Student: How does an antibody grip a surface that mixes exposed charges of both signs with small hydrophobic side chains? That is the problem at this site, on a Legionella protein with a bacterial immunoglobulin-like domain.

The target sequence is: MLNKLLVTGFTIVSLFVPHYALAQDDSCEVQVAVASPPIGLDQSVAFNVTNDNGLSKSIIMNGGDRPRIIGKLTCSPLPYNISATAYFTPQYEGLSGIRNQPIGECVLKAGPVVLNGSNNSVAVVFPNDFICNH

The starting antibody Fv is: VH: QVQLQQSGAELMNPGASVKISCKSTGYSSTSGLFEWVKQRPGHGLEWMGEIFFGARYKNHNEKFKGKAIFTADASSNTAYMELSSLTSEDSAVYYCARANLRKDNVMDYWGQGTLVTVSA VL: DVLMTQTPLSLPVSLGDQASISCRSSQTTVDEDNEDLIEWYLQKPGQSPKLLIYKASNRFSGVPDRVSGSGSGTDFTLKISRVEAEDLGVYYCFQPFSRQGTFGGGTKLEIK

A model of the two together, with the target as the first chain:
């Protein structure tokens, strides 16, 4: 019957089940920019990127600063919340109550953002992409 | 390897408009801050402005506000500059350059330049 | 606006000489870490500019050790310790501070 042909063709289709080492992909990023104008040289913008796993990264940019990157973000299906807060940059360090008062606390219009292997970067511009509460 | 390929030379009449392209290859389509630089014959370099790839951030040298319009097409990794109301003072070589966001926005790759000649 | 003044406008040298090019800014141009935002570019004849130095003293990849930048505040210097033929061209300093970048007027490094 077919007994020899079936056996001789068998070099073990080895059940080579790779053991997946979960390599964390941290190549995701948020590119941030401040539109100046309308943001003045006497203002600063704190961008914040957070997720529910406790990741939190931020950067402070001044009005007139060129674009920067918040990088080394974990790529995953877990969404990021992107927020921004604008402040005056104080002229006097000694005047109580004037410096670091927020002039806008804002969240991204698009809502939370998923950064993963197929969508590993997003660009956001303050104030254009944000909805602010006064 | 990153390369920037600009559109070819243009001979233009006064009052016309011209659109120069700068196509990047060899890097991610989602990363790109493009710079524009003017060089008149026999003169030095003059920074015109920049556009963040993805078309939502622009910054102009005040001298070129109203003269130059920056646009981009993220799907093709191409930046554009349109010059309007051309005069003889617009006759120059125009360069695009990539600003490397991961290295303090230095202009680390430059296009070959596009000569624009505006007839007298 | 930040004005960038380069001197000399032309610098004739013999091969093997040391060359020194000056750049002065009208105001300090530092980032939030107090590092000087001054770059140097070389434009060889018939070519696009190429980056040499960033943040006053950092050599960009592929730039030979004989090319160095120094200075702080408003006064910056590019030095070439032993000029070679490939160093000839026009050197520009550049400040990318805040809203507007500004090039210096250029210094032509040429053979005597």
């Amino acid at each position: 019957m077919l007994n020899k042909l079936l056996v001789t063709g068998f070099t073990i289709v080895s059940l080579f089940v790779p053991h997946y080492a979960l390599a964390q992909d941290d190549s995701c990023e948020v590119q941030v920019a401040v539109a100046s104008p309308p943001i003045g040289l006497d203002q600063s913008v704190a961008f914040n990127v957070t997720n529910d796993n406790g990741l939190s990264k931020s950067i402070i940019m001044n009005g007139g600063d060129r674009p920067r990157i918040i990088g080394k973000l974990t790529c995953s299906p877990l969404p990021y919340n992107i927020s921004a807060t604008a402040y005056f940059t104080p002229q006097y360090e000694g005047l109580s109550g004037i410096r670091n008062q927020p002039i806008g606390e804002c969240v991204l219009k698009a809502g939370p953002v998923v950064l993963n292997g197929s969508n590993n970067s997003v660009a956001v511009v303050f104030p254009n992409d944000f909805i602010c509460n006064h | 390897q990153v390369q920037l390929q600009q559109s070819g030379a243009e001979l233009m009449n006064p009052g016309a408009s011209v659109k120069i392209s700068c196509k990047s290859t060899g890097y991610s389509s989602t990363s790109g801050l493009f710079e524009w630089v003017k060089q008149r014959p026999g003169h030095g370099l003059e920074w015109m402005g920049e556009i963040f790839f993805g078309a939502r951030y622009k910054n102009h040298n005040e001298k070129f506000k109203g003269k130059a319009i920056f646009t981009a097409d993220a799907s093709s990794n191409t930046a554009y500059m349109e010059l309007s109301s051309l005069t003889s003072e617009d006759s120059a070589v125009y360069y695009c350059a990539r600003a490397n966001l991961r290295k303090d926005n230095v202009m680390d790759y430059w296009g070959q330049g596009t000569l624009v000649t505006v007839s007298a | 606006d930040v004005l960038m003044t380069q001197t000399p406008l032309s610098l004739p040298v013999s091969l093997g000489d040391q060359a020194s090019i000056s750049c002065r800014s009208s105001q300090t141009t530092v980032d939030e870490d107090n590092e000087d935002l001054i770059e140097w570019y070389l434009q060889k004849p018939g070519q696009s500019p190429k980056l040499l130095i960033y943040k006053a003293s950092n050599r960009f990849s592929g730039v030979p050790d004989r090319v160095s930048g120094s200075g702080s505040g408003t006064d910056f210097t590019l030095k070439i310790s032993r000029v070679e033929a490939e160093d000839l061209g026009v050197y520009y300093c550049f400040q990318p501070f805040s809203r507007q970048g500004t090039f210096g007027g250029g210094t032509k490094l040429e053979i005597k």

Tutor: It has to pair the charges while covering the nonpolar ground between them. All structures and binding effects here are computed, and would need experiments to confirm them. Numbering runs sequentially along each chain, not by an antibody scheme.

At the start, VH Glu35 and Glu50 form salt bridges with target Arg66, and VL Glu32 with target Arg68. VH Arg56 and Arg102 pair with target Asp129 and Glu29, respectively. VH Leu33, Tyr57 and Leu101 gather around target Pro67.

Student: The first round is VH A55K, in CDR-H2, where the alanine has no steady contact with the target. What happens?

Tutor: The variant is a better predicted binder and becomes the working design. The lysine lies along target Ala123 and Val125, hydrogen-bonds to the Ala123 backbone and pairs with Asp129, which VH Arg56 gives up. Its long hydrocarbon stem and charged tip probably suit a nonpolar patch beside an acid.

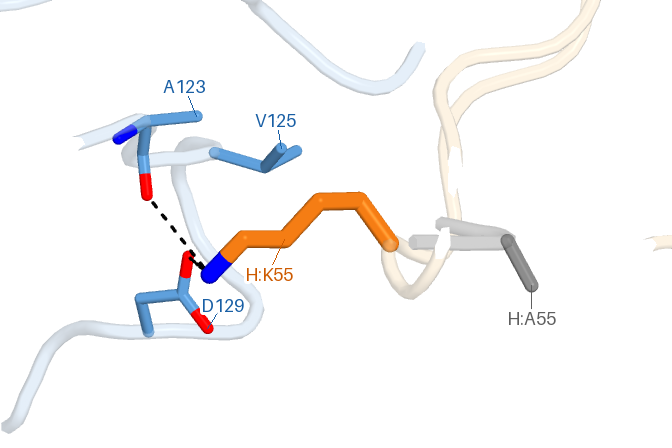
VH A55K near target Ala123, Val125 and Asp129, with the old binder laid onto the new pose, the old side chain gray, the new one orange and target residues blue. Here and below, any dashes link polar atoms that lie close in one sampled model; the text counts only contacts that most of the models share.

Student: What about VL I38L, in CDR-L1? The isoleucine makes no lasting target contact.

Tutor: It is predicted to be tolerated, with no real gain, so the working design stays. The leucine doesn't engage the target either, which may be why exchanging these isomers matters little.

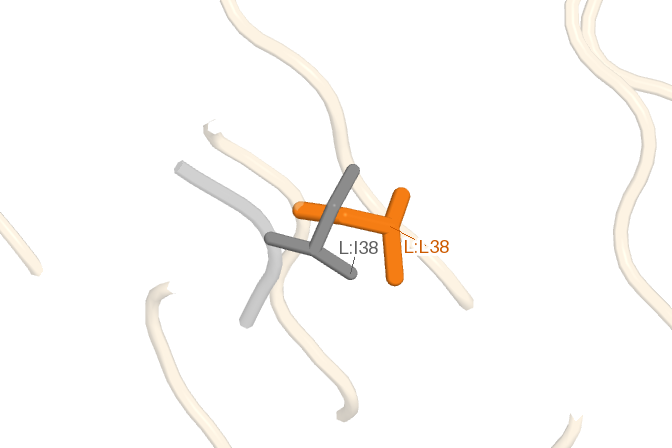
VL I38L, with no target residue close enough to be drawn.

Student: Next is VL G101P, in CDR-L3, at a glycine with no steady partner on the target.

Tutor: That is predicted to stabilize the complex greatly, and it is carried forward. The proline rests against target Arg66, and VH Phe52 gains contact with target Pro67. The ring plausibly supports the arginine while stiffening a loop that glycine leaves flexible.

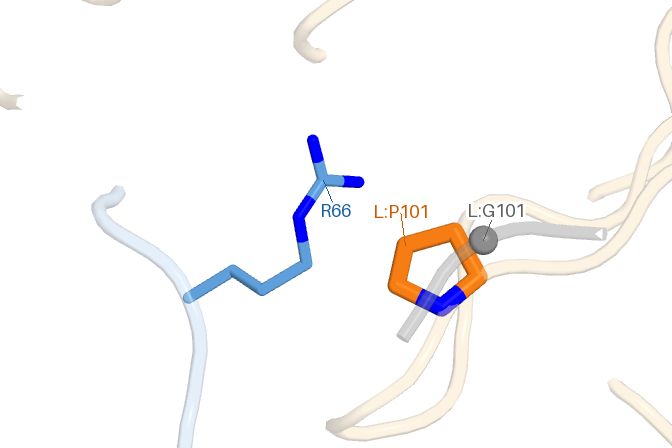
VL G101P beside target Arg66.

Student: And VL R99N together with VL P101E? Arg99 touches target Leu41 and Gly64, and Pro101 touches target Arg66.

Tutor: The pair is predicted to be severely damaging and is dropped. The binder can't be placed reliably, so there are no new contacts to interpret. Losing the proline may contribute, but the two swaps can't be separated.

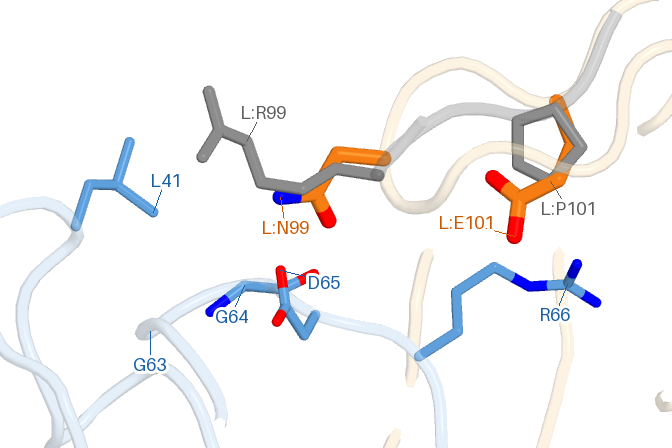
VL R99N and P101E laid onto the earlier design's pose, near target Leu41, Gly64, Asp65 and Arg66.

Student: How does VL P96Y fare? The proline's backbone hydrogen-bonds to target Arg66.

Tutor: It is a far poorer predicted binder, so the proline stays. The tyrosine only grazes Arg66, the hydrogen bond is gone, and VL Glu32 loses its salt bridge to target Arg68. Proline probably shapes the backbone for that hydrogen bond in a way the bulky aromatic can't.

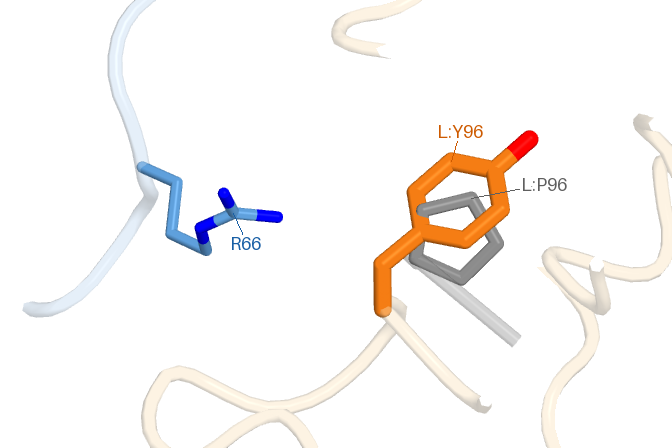
VL P96Y next to target Arg66.

Student: This round combines VH R102N and VL R99Q. VH Arg102 pairs with target Glu29 and touches Ile69, while VL Arg99 meets target Leu41 and Gly64.

Tutor: Together they are predicted to destabilize the complex strongly, and neither is kept. The asparagine hardly reaches Glu29 or Ile69 and forms no salt bridge, while the glutamine retains only Gly64. Shorter, neutral side chains seem to sacrifice both reach and charge, though neither swap can be blamed alone.

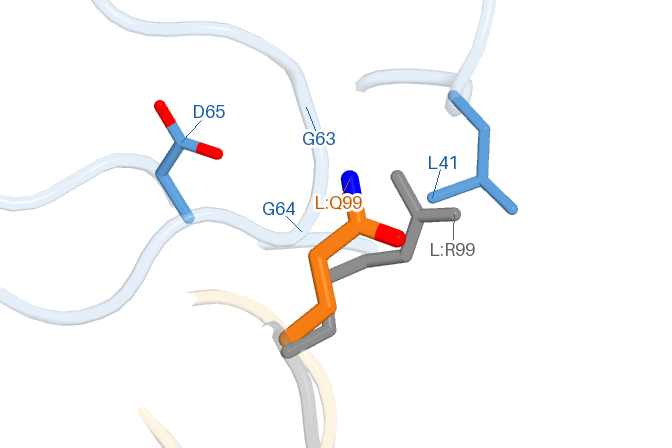
VL R99Q near target Leu41, Gly63, Gly64 and Asp65.

Student: What of VL E35D? This CDR-L1 glutamate has no regular contact with the target.

Tutor: It is predicted to be neutral, and the working design is unchanged. The aspartate also finds no partner, so shortening the acid presumably costs nothing at the interface.

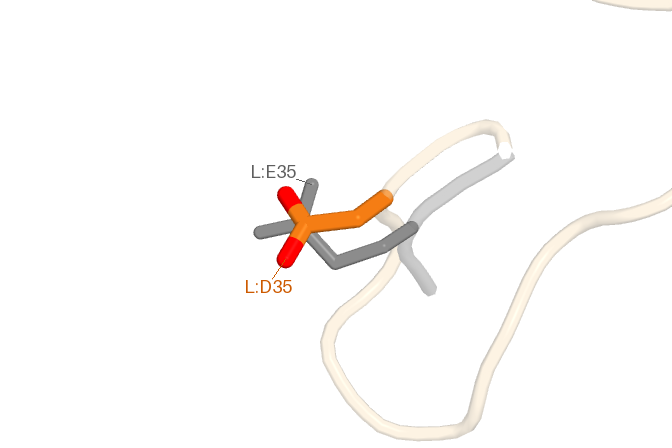
VL E35D, with no target residue near enough to show.

Student: Then VH L101F, in CDR-H3. The leucine sits against target Gln31, Pro67, Arg68 and Ile69.

Tutor: That is predicted to be highly damaging, and leucine is retained. Phenylalanine still meets Gln31 and Ile69 but loses Pro67 and Arg68. A flat, rigid ring apparently fits this spot less well than a branched chain, although both are hydrophobic.

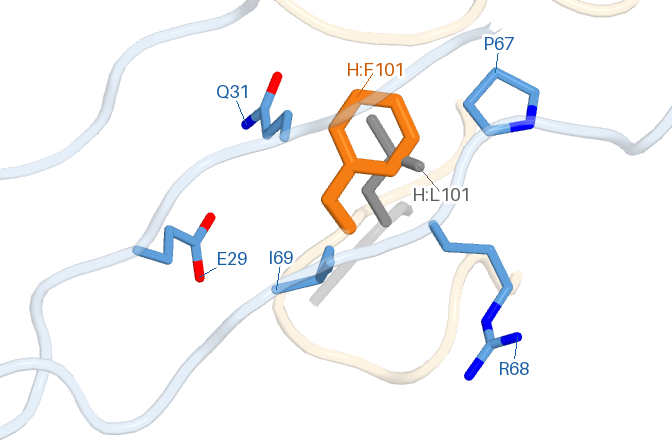
VH L101F among target Glu29, Gln31, Pro67, Arg68 and Ile69.

Student: How about VH S31Y with VH K55L? Ser31 just brushes target Gln31, and Lys55 engages target Ala123, Val125 and Asp129.

Tutor: The result is a poorer predicted binder and is set aside. The tyrosine reaches Ala123. The leucine keeps the nonpolar contacts with Ala123 and Val125, but its side chain can form neither the hydrogen bond nor the salt bridge. That suggests the lysine's charged tip matters in this pose, although the tyrosine could share responsibility.

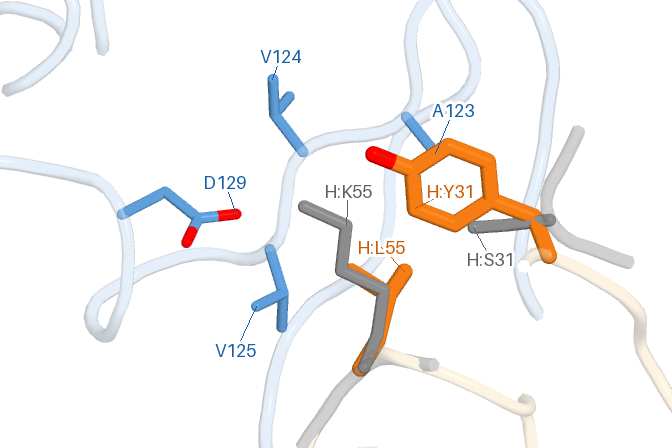
VH K55L and S31Y near target Ala123, Val124, Val125 and Asp129.

Student: And VL S98R? The serine makes only glancing contact with target Arg66.

Tutor: It is predicted to destabilize the complex, so serine stays. The arginine skims target Asn62, Gly63, Asp65 and Arg66 without forming a salt bridge, and VH Arg102 loses its packing against target Glu29. An unpaired positive charge so near Arg66 may be unfavorable.

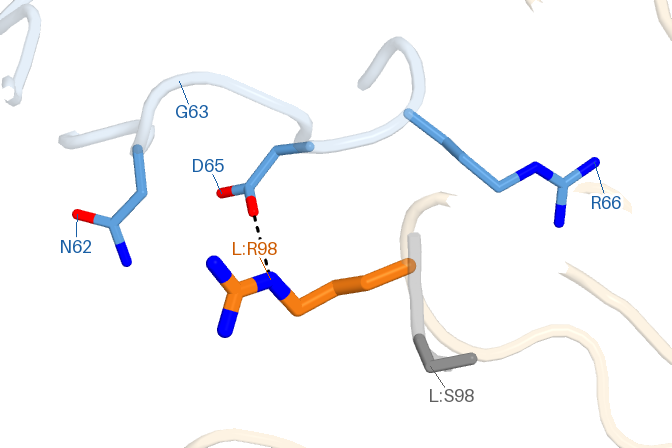
VL S98R beside target Asn62, Gly63, Asp65 and Arg66.

Student: Now VH F52G with VH N105L. Phe52 covers target Ala33, Pro67 and Ala123, and Asn105 hydrogen-bonds to the backbone of target Pro67.

Tutor: The pair is predicted to be advantageous, and both swaps enter the working design. VH Gly52 has no steady contact, VH Leu105 leans on target Arg66, and the pose shifts. VH Phe53 now meets target Gln31, Val32 and Ala33, while VH Lys55 lets go of target Ala123 and Val125. Removing one ring may let its neighbor settle onto the strand, but the leucine could matter as much, and neither swap appears alone.

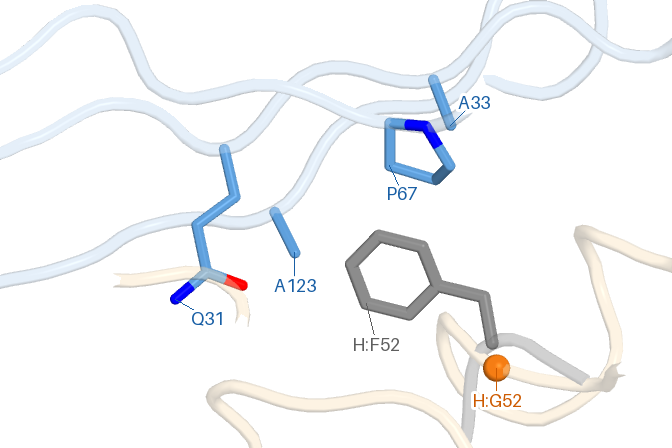
VH F52G near target Gln31, Ala33, Pro67 and Ala123.

Student: What do VH S29K and VH V106A do together? Neither original residue consistently touches the target.

Tutor: They are predicted to be tolerated without benefit, and aren't adopted. Neither new side chain engages the target. VL Arg99 gains a salt bridge to target Asp65 and a hydrogen bond to the Gly63 backbone, while VH Arg102 loses target Ile69. New polar contacts need not mean a net gain.

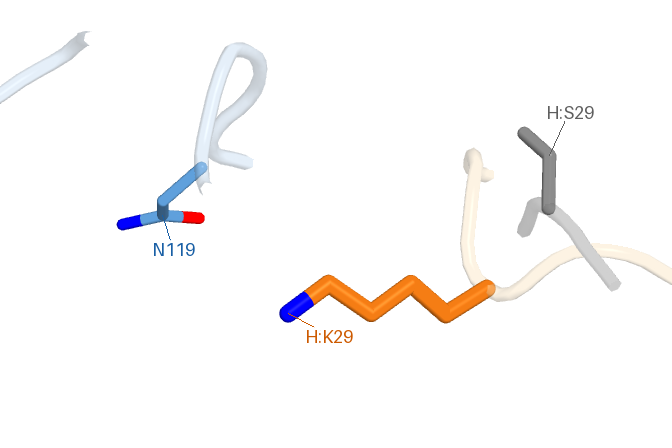
VH S29K with target Asn119.

Student: Next comes VH R56V. In the current pose, the arginine lies against target Val125 and again pairs with Asp129.

Tutor: This is a poorer predicted binder, so arginine remains. Valine touches target Val125 and Asn128, but the salt bridge disappears. Nonpolar contact seems an inadequate substitute for a positive charge opposite Asp129.

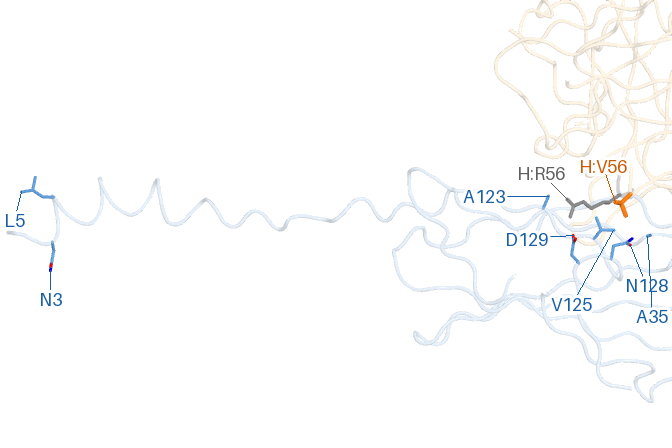
VH R56V with nearby target residues, including Val125, Asn128 and Asp129.

Student: And VH F53W? The phenylalanine spans target Gln31, Val32, Ala33, Pro67, Ala123, Val124 and Val125.

Tutor: It is predicted to be damaging and isn't kept. Tryptophan adds a hydrogen bond to Gln31 but loses Val32, Val124 and Val125. The larger ring probably can't lie as snugly across the strands.

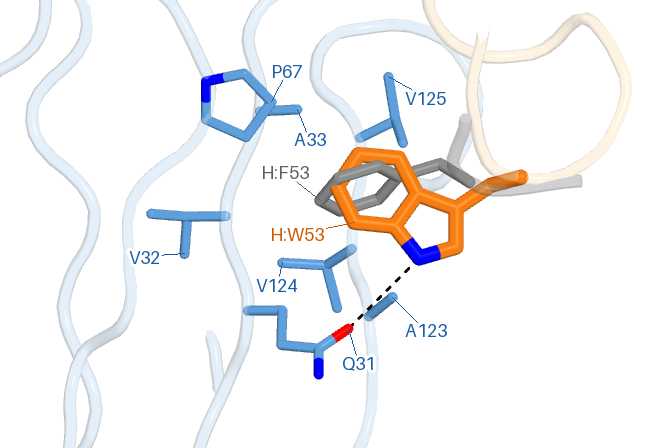
VH F53W against target Gln31 to Ala33, Pro67 and Ala123 to Val125.

Student: What about VH S29K alone? That CDR-H1 serine has no steady target contact.

Tutor: Predicted binding is essentially unchanged, and the working design stands. The lysine again finds no partner, which fits a position outside the interface.

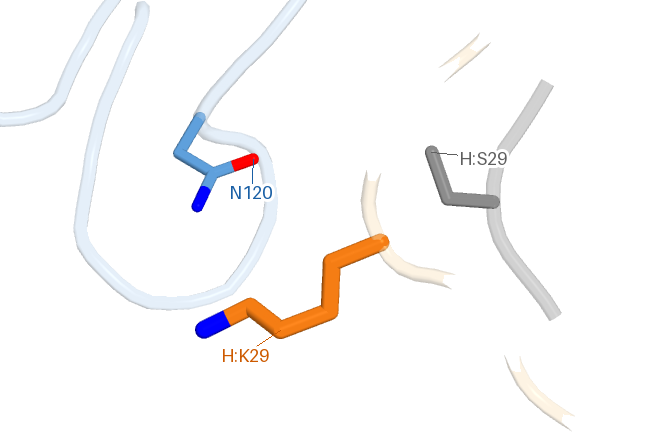
VH S29K with target Asn120.

Student: Which design comes out best overall?

Tutor: The one carrying VH F52G, A55K and N105L with VL G101P. It is a far better predicted binder than the start, and its interface is modelled with confidence.

Its sequence is: VH: QVQLQQSGAELMNPGASVKISCKSTGYSSTSGLFEWVKQRPGHGLEWMGEIGFGKRYKNHNEKFKGKAIFTADASSNTAYMELSSLTSEDSAVYYCARANLRKDLVMDYWGQGTLVTVSA VL: DVLMTQTPLSLPVSLGDQASISCRSSQTTVDEDNEDLIEWYLQKPGQSPKLLIYKASNRFSGVPDRVSGSGSGTDFTLKISRVEAEDLGVYYCFQPFSRQPTFGGGTKLEIK

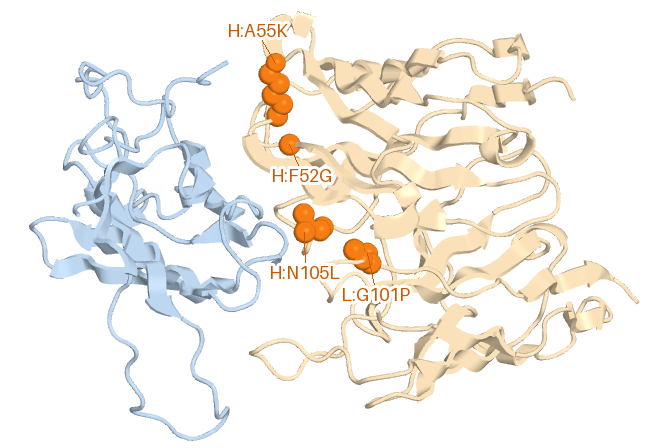
The whole final complex, with the target pale blue, the binder pale orange and side chains that differ from the start as orange spheres.

Student: So what does this target want from a binder?

Tutor: The predictions favor surrounding target Arg66 with acids at VH 35 and 50, prolines at VL 96 and 101, and possibly leucine at VH 105. They favor closely fitting hydrophobic residues around target Pro67 and the neighboring strands: VH Leu101 and, with glycine at VH 52, VH Phe53. VH Leu33 and Tyr57 also cover that proline, though no swap tests them.

The other charges are best met by their opposites: VH Arg56 for target Asp129, VH Arg102 for target Glu29 and VL Glu32 for target Arg68. VH Lys55 helps in the earlier pose but has no steady contact in the final one.

The predictions argue against bigger rings at VH 53, VH 101 or VL 96, against arginine at VL 98 beside target Arg66, and against trading salt-bridging residues for shorter neutral ones.